Student: The surface this nanobody covers on Facklamia holo-[acyl-carrier-protein] synthase is made of helices, a bit of strand and a glycine-rich loop.

The target sequence is: MEIGIDIVEIDRIAKALDRHKAFPNKILSDQELRVFDKYPFQRQLIYLAGRFSAKEAYAKAIGKGIGRLRFTDLTILNDPMGRPKLVEGPIVEAVKISISHSHAYATAMVVIDCEQEIIDQAYLKFINQS

The starting nanobody is: DVQLVESGGGLVQPGGSLRLSCAASGRPVSDGPMGWFRQAPGKEREFVVAIGILGETKDAVSLEGRFTISRDNAKNTVYLQINSLRPEDTAVYYCASSLSTFFAGVEYEEHYNYWGQGTLVTVSS

A model of the two together, with the target as the first chain:
């Protein structure tokens, strides 16, 4: 079982959006962008910060050797109860995600409930498929 | 092709400062994390400092904050500011670029896909 946690300042996300209007395209997959595009700005900001931190937490749970993984390779959508679920990525099975935010920060925790050897093999298979 | 060219190395006295440059081509320095590593004679290459796509930074705790990374997107260049130089800072310094957009793992060599040739910093003893 592997665990990752990440915290991000929402102000850093806001500054990135202000400097680079295409910044969401670097972070969100196409499916996530369709959700994001329907939100008003403040909700877009929270959504982007939450997804950023969750994807960083996922990368931490996978461990080192992530040099070809991109944010857009991961898709996190809400289930009907509003819970975040990973639906695309190197390993999707046994992945649990929780996302929370305050006024100033977004944070996420990711658990990958399988052996590190399985995680490593799935990741290597993913990055070797051009 | 991505190319990284380090410059600014040389001989410096203890207590001095030095700024290294890493000129990048083939990929914007803002598209992924950039890192600095160093290799002292007879030692393994070690992490120095990195900068992420949000401008977040991470440095090796053992270096006590003496090393600062910055980025100039207009010049497509990354800098390493080294302050309070010590003889043990003598090393070849390498710039590295990642195809990943993640900040997680920037302290590991495996995170990076492109490396420069290095620039030698010698601190007199």
């Amino acid at each position: 079982m592997e665990i990752g946690i990440d915290i991000v300042e929402i102000d850093r996300i806001a500054k990135a959006l202000d400097r680079h209007k295409a910044f969401p395209n670097k972070i969100l997959s196409d499916q996530e962008l369709r959700v994001f595009d329907k939100y008003p700005f403040q909700r877009q900001l929270i959504y982007l910060a939450g997804r950023f931190s969750a994807k960083e937490a996922y990368a931490k749970a996978i461990g080192k050797g992530i040099g070809r993984l991109r944010f857009t390779d991961l898709t996190i959508l809400n289930d009907p109860m509003g819970r975040p679920k990973l639906v695309e990525g190197p390993i999707v099975e046994a992945v649990k995600i929780s996302i929370s935010h305050s006024h100033a920060y977004a944070t996420a925790m990711v658990v990958i409930d399988c052996e590190q050897e399985i995680i490593d093999q799935a990741y290597l298979k993913f990055i070797n498929q051009s | 092709d991505v190319q990284l060219v380090e410059s600014g190395g040389g001989l410096v006295q203890p207590g001095g400062s030095l700024r290294l440059s890493c000129a990048a081509s083939g990929r914007p320095v803002s598209d992924g994390p950039m890192g600095w590593f160093r290799q002292a004679p007879g030692k393994e290459r070690e992490f120095v400092v990195a900068i992420g796509i949000l401008g977040e930074t991470k440095d090796a705790v053992s270096l006590e904050g003496r090393f600062t990374i910055s980025r100039d997107n207009a010049k497509n260049t990354v800098y390493l500011q080294i302050n309070s130089l010590r003889p043990e800072d003598t090393a070849v310094y390498y710039c590295a670029s990642s195809l990943s957009t993640f900040f997680a793992g920037v302290e590991y060599e495996e995170h990076y896909n492109y490396w420069g040739q290095g620039t030698l910093v010698t601190v007199s003893s």

How do they meet?

Tutor: Every structure and binding verdict here is predicted from a modelled interface, not measured. Numbering is sequential, without an antibody scheme. In the binder's CDR2 loop, Ile53 and Leu54 rest against target Phe52. In CDR3, Phe102 nestles among target residues including Ala59, Leu69 and Phe71, while the backbone at 103 and 104 hydrogen-bonds to target Glu56.

Student: What does Ser100Asn do in CDR3?

Tutor: It ranks higher and becomes the current lead. Serine hydrogen-bonds to the target backbone at Ile66, Gly67 and Leu69; asparagine bonds to Ile66 and Gly67. Binder Leu54 gains contact with target Arg12, but some contacts with Phe71 go, so the cause is unclear.

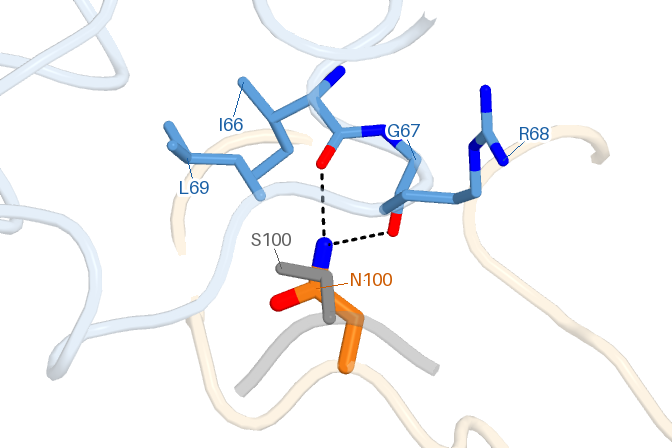
Ser100Asn beside target Ile66 to Leu69, with the old side chain gray, the new one orange and target residues blue. Dashes in these pictures mark polar contacts in a single prediction; some don't hold up in repeat predictions, and the text doesn't count them.

Student: And Glu56Thr/Ala104Trp?

Tutor: The predicted effect is strongly negative. In CDR2, threonine removes a negative charge near the target's own Glu56 and only grazes Arg12. Tryptophan repeats alanine's contacts with target Glu56, Ala59 and Lys60. Its bulk may fit poorly, but neither mutation is isolated.

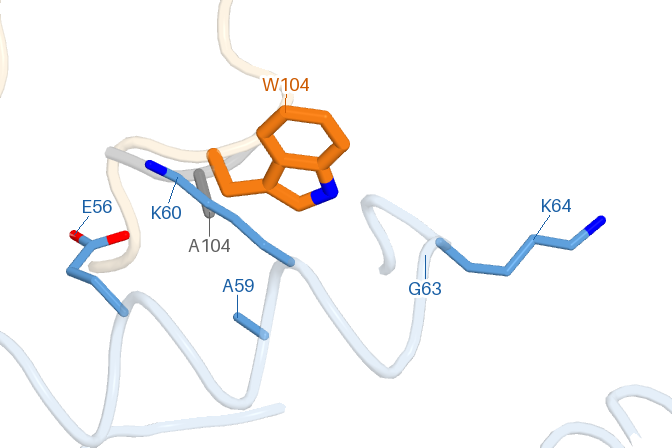
Ala104Trp with target Glu56, Ala59 and Lys60.

Student: What about Ile53Pro/Thr101Ala?

Tutor: This mutant ranks far lower. In the current lead, Ile53 touches target Phe52 and Thr101 touches Phe71. The mutant cannot be placed reliably on the target, so lost packing or a proline-distorted loop is only a guess.

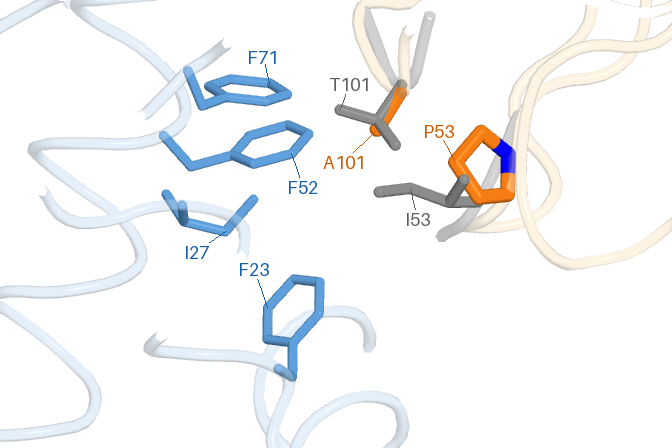
Ile53Pro/Thr101Ala with target Phe23, Ile27, Phe52 and Phe71.

Student: How does Leu99Glu/Tyr108Asn fare?

Tutor: It is expected to be a stronger binder, and both mutations are kept. Neither CDR3 position holds a steady target contact on either side of this comparison, so contacts don't explain the gain.

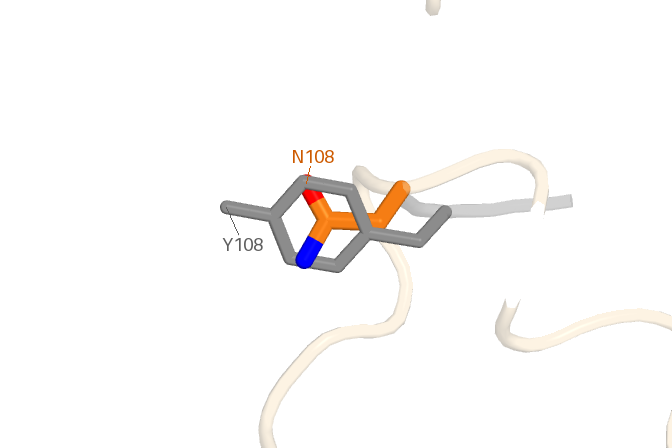
Tyr108Asn, with no target residue near enough to draw.

Student: What happens with Gly55Gln/Ala104Asp?

Tutor: That is predicted to be very damaging. Binder position 55 loses its backbone hydrogen bond to target Arg12. Aspartate still touches target Lys60 but loses Ala59 and the backbone bond to Glu56, perhaps because the acids repel.

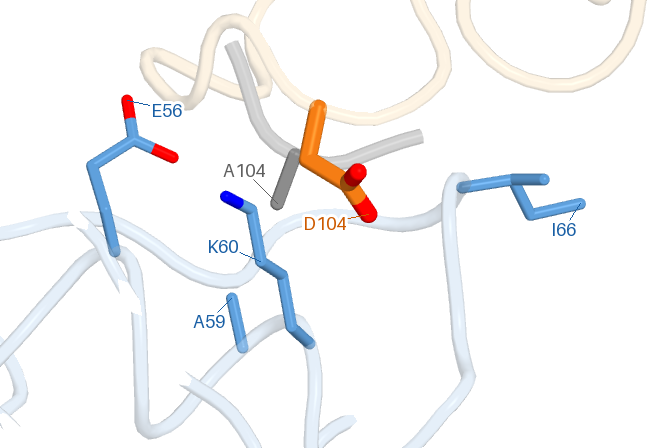
Ala104Asp with target Glu56, Ala59, Lys60 and Ile66.

Student: And Glu56Trp/Phe103Asp?

Tutor: It ranks lower. Tryptophan merely brushes target Arg12, and binder Gly55 loses its bond there. Asp103 keeps the backbone bond to target Glu56 but brings a negative charge against it, plausibly replacing the repulsion removed from CDR2.

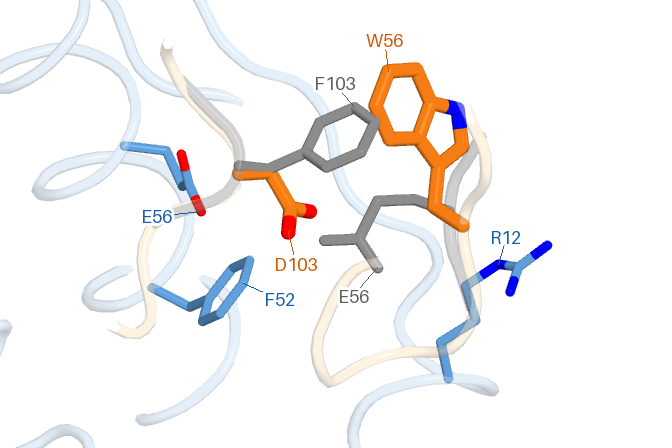
Glu56Trp/Phe103Asp with target Arg12, Phe52 and Glu56.

Student: What of Glu56Asn/Asn100Ser?

Tutor: A weaker binder is expected. Asn56 hardly reaches target Arg12, and binder Gly55 again loses its bond. Serine trades asparagine's contact with target Ile66 for backbone bonds to Gly67 and Leu69. The result agrees with the earlier preference for Asn100: extra hydrogen bonds need not help.

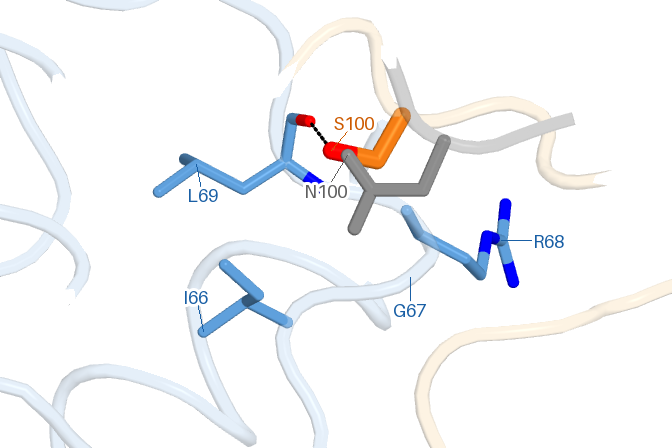
Asn100Ser beside target Ile66 to Leu69.

Student: How about Ile53Phe/Glu56Tyr?

Tutor: The predicted effect is positive, making this the current lead. Binder position 53 leaves target Phe52 for His20, Phe23 and Lys26. Tyrosine removes the like-charge pairing, lies against target Val8 and Arg12, and hydrogen-bonds to the Glu9 backbone. Threonine, tryptophan and asparagine also remove that charge, so the new contacts may matter more, though each comes with a different partner mutation.

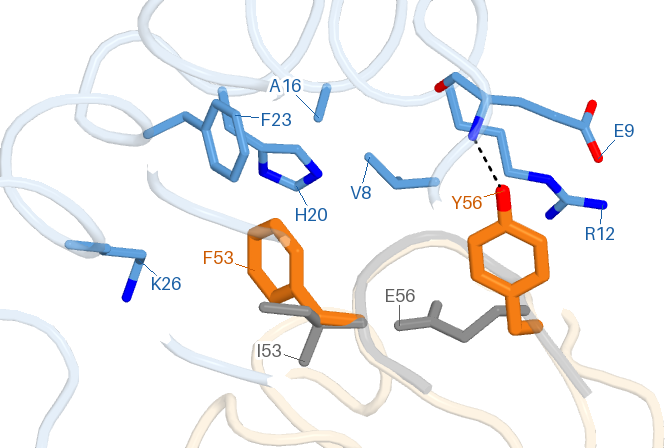
Ile53Phe/Glu56Tyr with target Val8, Glu9, Arg12, His20, Phe23 and Lys26.

Student: What does Leu54Phe/Gly55Arg do?

Tutor: It ranks much lower. Phenylalanine retains leucine's contacts and adds target Val8, but arginine forfeits glycine's backbone bond to Arg12, and binder Phe53 loses target His20 and Lys26. The larger residues may displace CDR2, and arginine brings positive charge near Arg12.

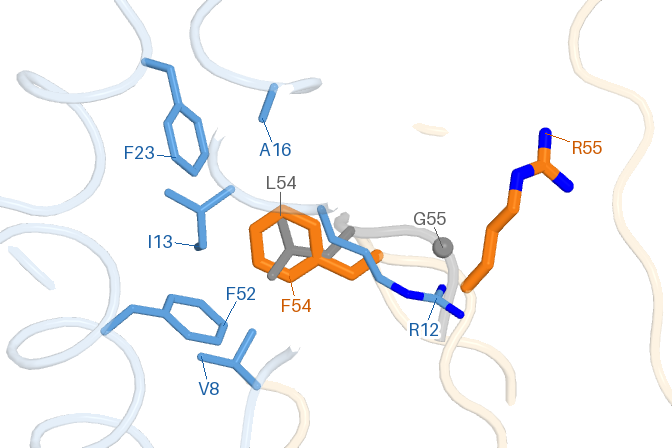
Leu54Phe/Gly55Arg with target Val8, Arg12, Ile13, Phe23 and Phe52.

Student: And Thr101Ile/Phe102Met?

Tutor: This pair is predicted to be advantageous and is carried forward. Isoleucine keeps threonine's contact with target Phe71 and adds Lys26 and Ile27. Methionine holds target Lys55, Ala59, Leu69 and Phe71, giving up Glu56 and Arg70. Binder Asn100, Glu110 and His111 also gain contacts along the target loop. A greasier residue beside a more flexible one may suit this largely nonpolar patch, but the credit can't be divided.

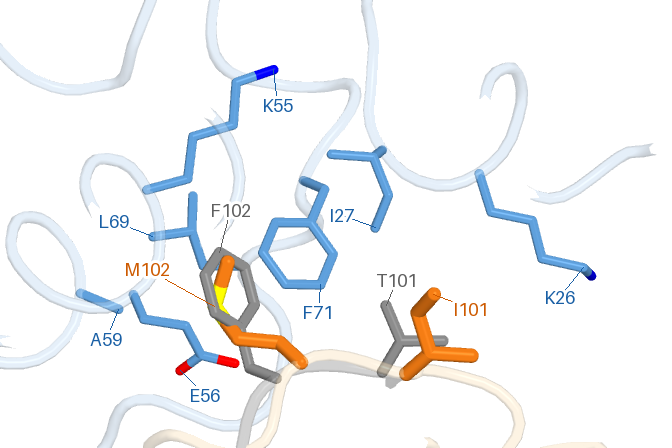
Thr101Ile/Phe102Met with target Lys26, Ile27, Lys55, Ala59, Leu69 and Phe71.

Student: What about Gly55Phe/Met102Ser?

Tutor: It is expected to be a much weaker binder. Phe55 only skims target Arg12 and Arg19. Serine hydrogen-bonds to target Glu56 and touches Ile66 and Phe71, but loses Lys55, Ala59 and Leu69, and the newly gained loop contacts vanish. A small polar residue probably leaves the patch underfilled.

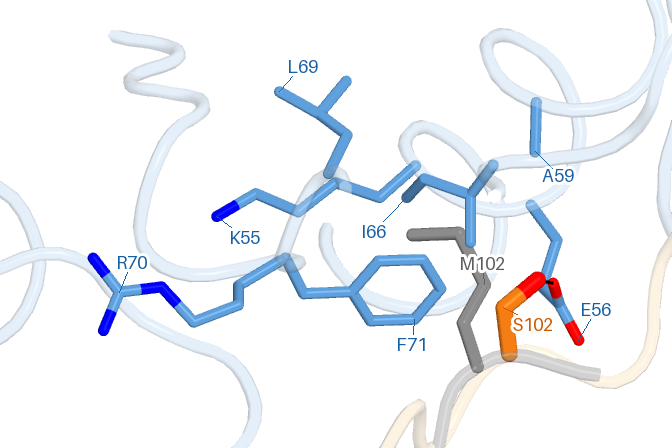
Met102Ser with target Lys55, Glu56, Ala59, Ile66, Leu69 and Phe71.

Student: How does Ala104Leu do alone?

Tutor: Its predicted effect is negative. Leucine keeps the backbone bond to target Glu56 and adds Ala59, Lys60 and Ile66. However, binder Met102, Glu110 and His111 lose target Lys55, Gly65 and Gly67, respectively. Extra bulk here seems to cost contacts elsewhere in CDR3.

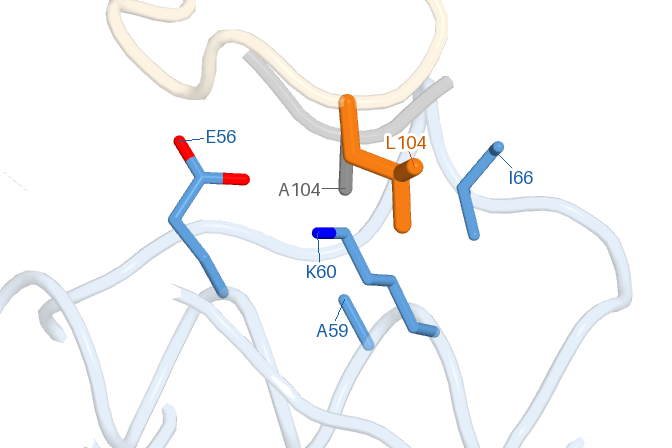
Ala104Leu with target Glu56, Ala59, Lys60 and Ile66.

Student: And Asn100Glu/Asn108Tyr?

Tutor: The mutant ranks lower. Glutamate stays against target Arg70 but lacks asparagine's bonds to the Gly67 and Leu69 backbone. Binder Asn108, which in the current lead bonds to the target Ile66 backbone, gives way to a tyrosine that scarcely meets Gly63 and Gly65. Binder Met102 also loses some packing.

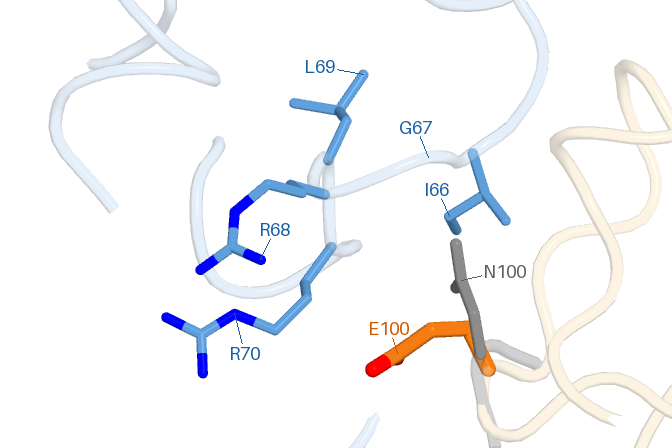
Asn100Glu beside target Ile66 to Arg70.

Student: What does Asn108Tyr do by itself?

Tutor: It is predicted to be tolerated, ranking about level, and the current lead keeps Asn108. Tyrosine exchanges the hydrogen bond for packing against target Gly65 and Ile66. That points to Asn100Glu as the likely liability in the previous pair.

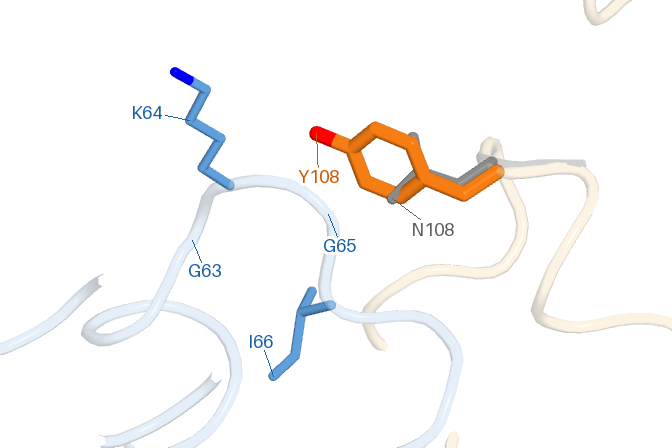
Asn108Tyr beside target Gly63 to Ile66.

Student: What happens with Ile101Val/Ala104Arg?

Tutor: The pair is predicted to be severely damaging. The shorter valine keeps target Lys26 and Phe71 but loses Ile27. Arginine adds target Ala59 and Lys60, while the same CDR3 contacts disappear as with Ala104Leu. Both mutations may contribute.

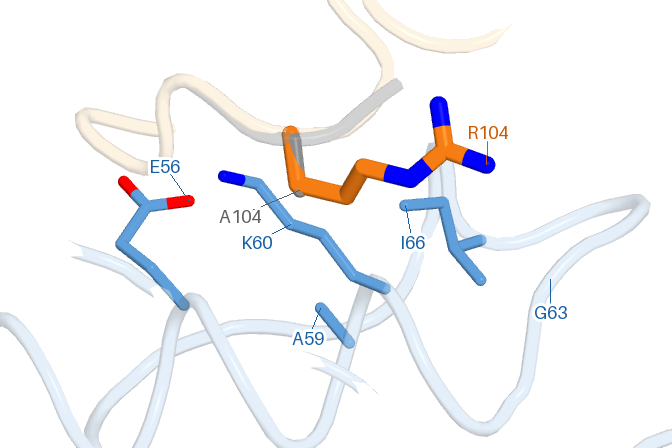
Ala104Arg with target Glu56, Ala59, Lys60 and Ile66.

Student: And Ala104Lys?

Tutor: It is expected to be a weaker binder. Lysine preserves the backbone bond to target Glu56 and reaches Ala59, Lys60 and Ile66, but binder Met102 loses target Lys55 and Glu110 loses Gly65. Since neutral leucine also ranks lower, size is a likelier cause than charge alone.

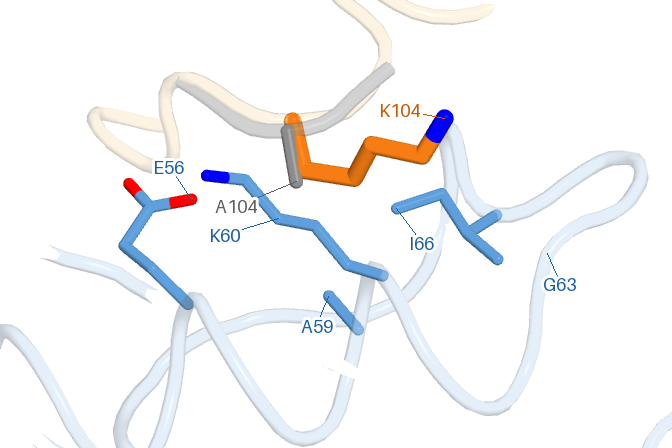
Ala104Lys with target Glu56, Ala59, Lys60 and Ile66.

Student: Which design comes out best overall?

Tutor: The one carrying Ile53Phe/Glu56Tyr/Leu99Glu/Ser100Asn/Thr101Ile/Phe102Met/Tyr108Asn. It ranks far higher than the start, and its interface is confidently predicted.

Its sequence is: DVQLVESGGGLVQPGGSLRLSCAASGRPVSDGPMGWFRQAPGKEREFVVAIGFLGYTKDAVSLEGRFTISRDNAKNTVYLQINSLRPEDTAVYYCASSENIMFAGVENEEHYNYWGQGTLVTVSS

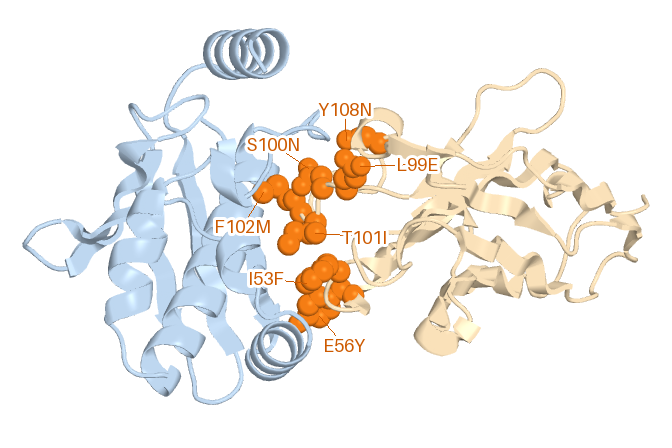
The whole final complex, with the target pale blue, the binder pale orange and side chains that differ from the start as orange spheres.

Student: So what does this target want from a binder?

Tutor: The predictions favor nonpolar side chains at binder 101 and 102, here isoleucine and methionine, covering target Ile27, Ala59, Leu69 and Phe71. They favor asparagine at 100, whose amide can bond to the target loop's backbone, and a binder backbone at 103 and 104 that bonds to target Glu56. Position 108 accepts asparagine or tyrosine.

In CDR2, they favor aromatic Phe53 and Tyr56 together, reaching target His20 and Phe23 on one side and Val8 and Arg12 on the other, with Leu54 and Gly55 retained between them.

They disfavor enlarging binder Ala104, even when that adds local contacts. On the less certain evidence of paired mutations, they also argue against acids at 100, 103 or 104, proline at 53, replacing Gly55, and shrinking Ile101 or Met102.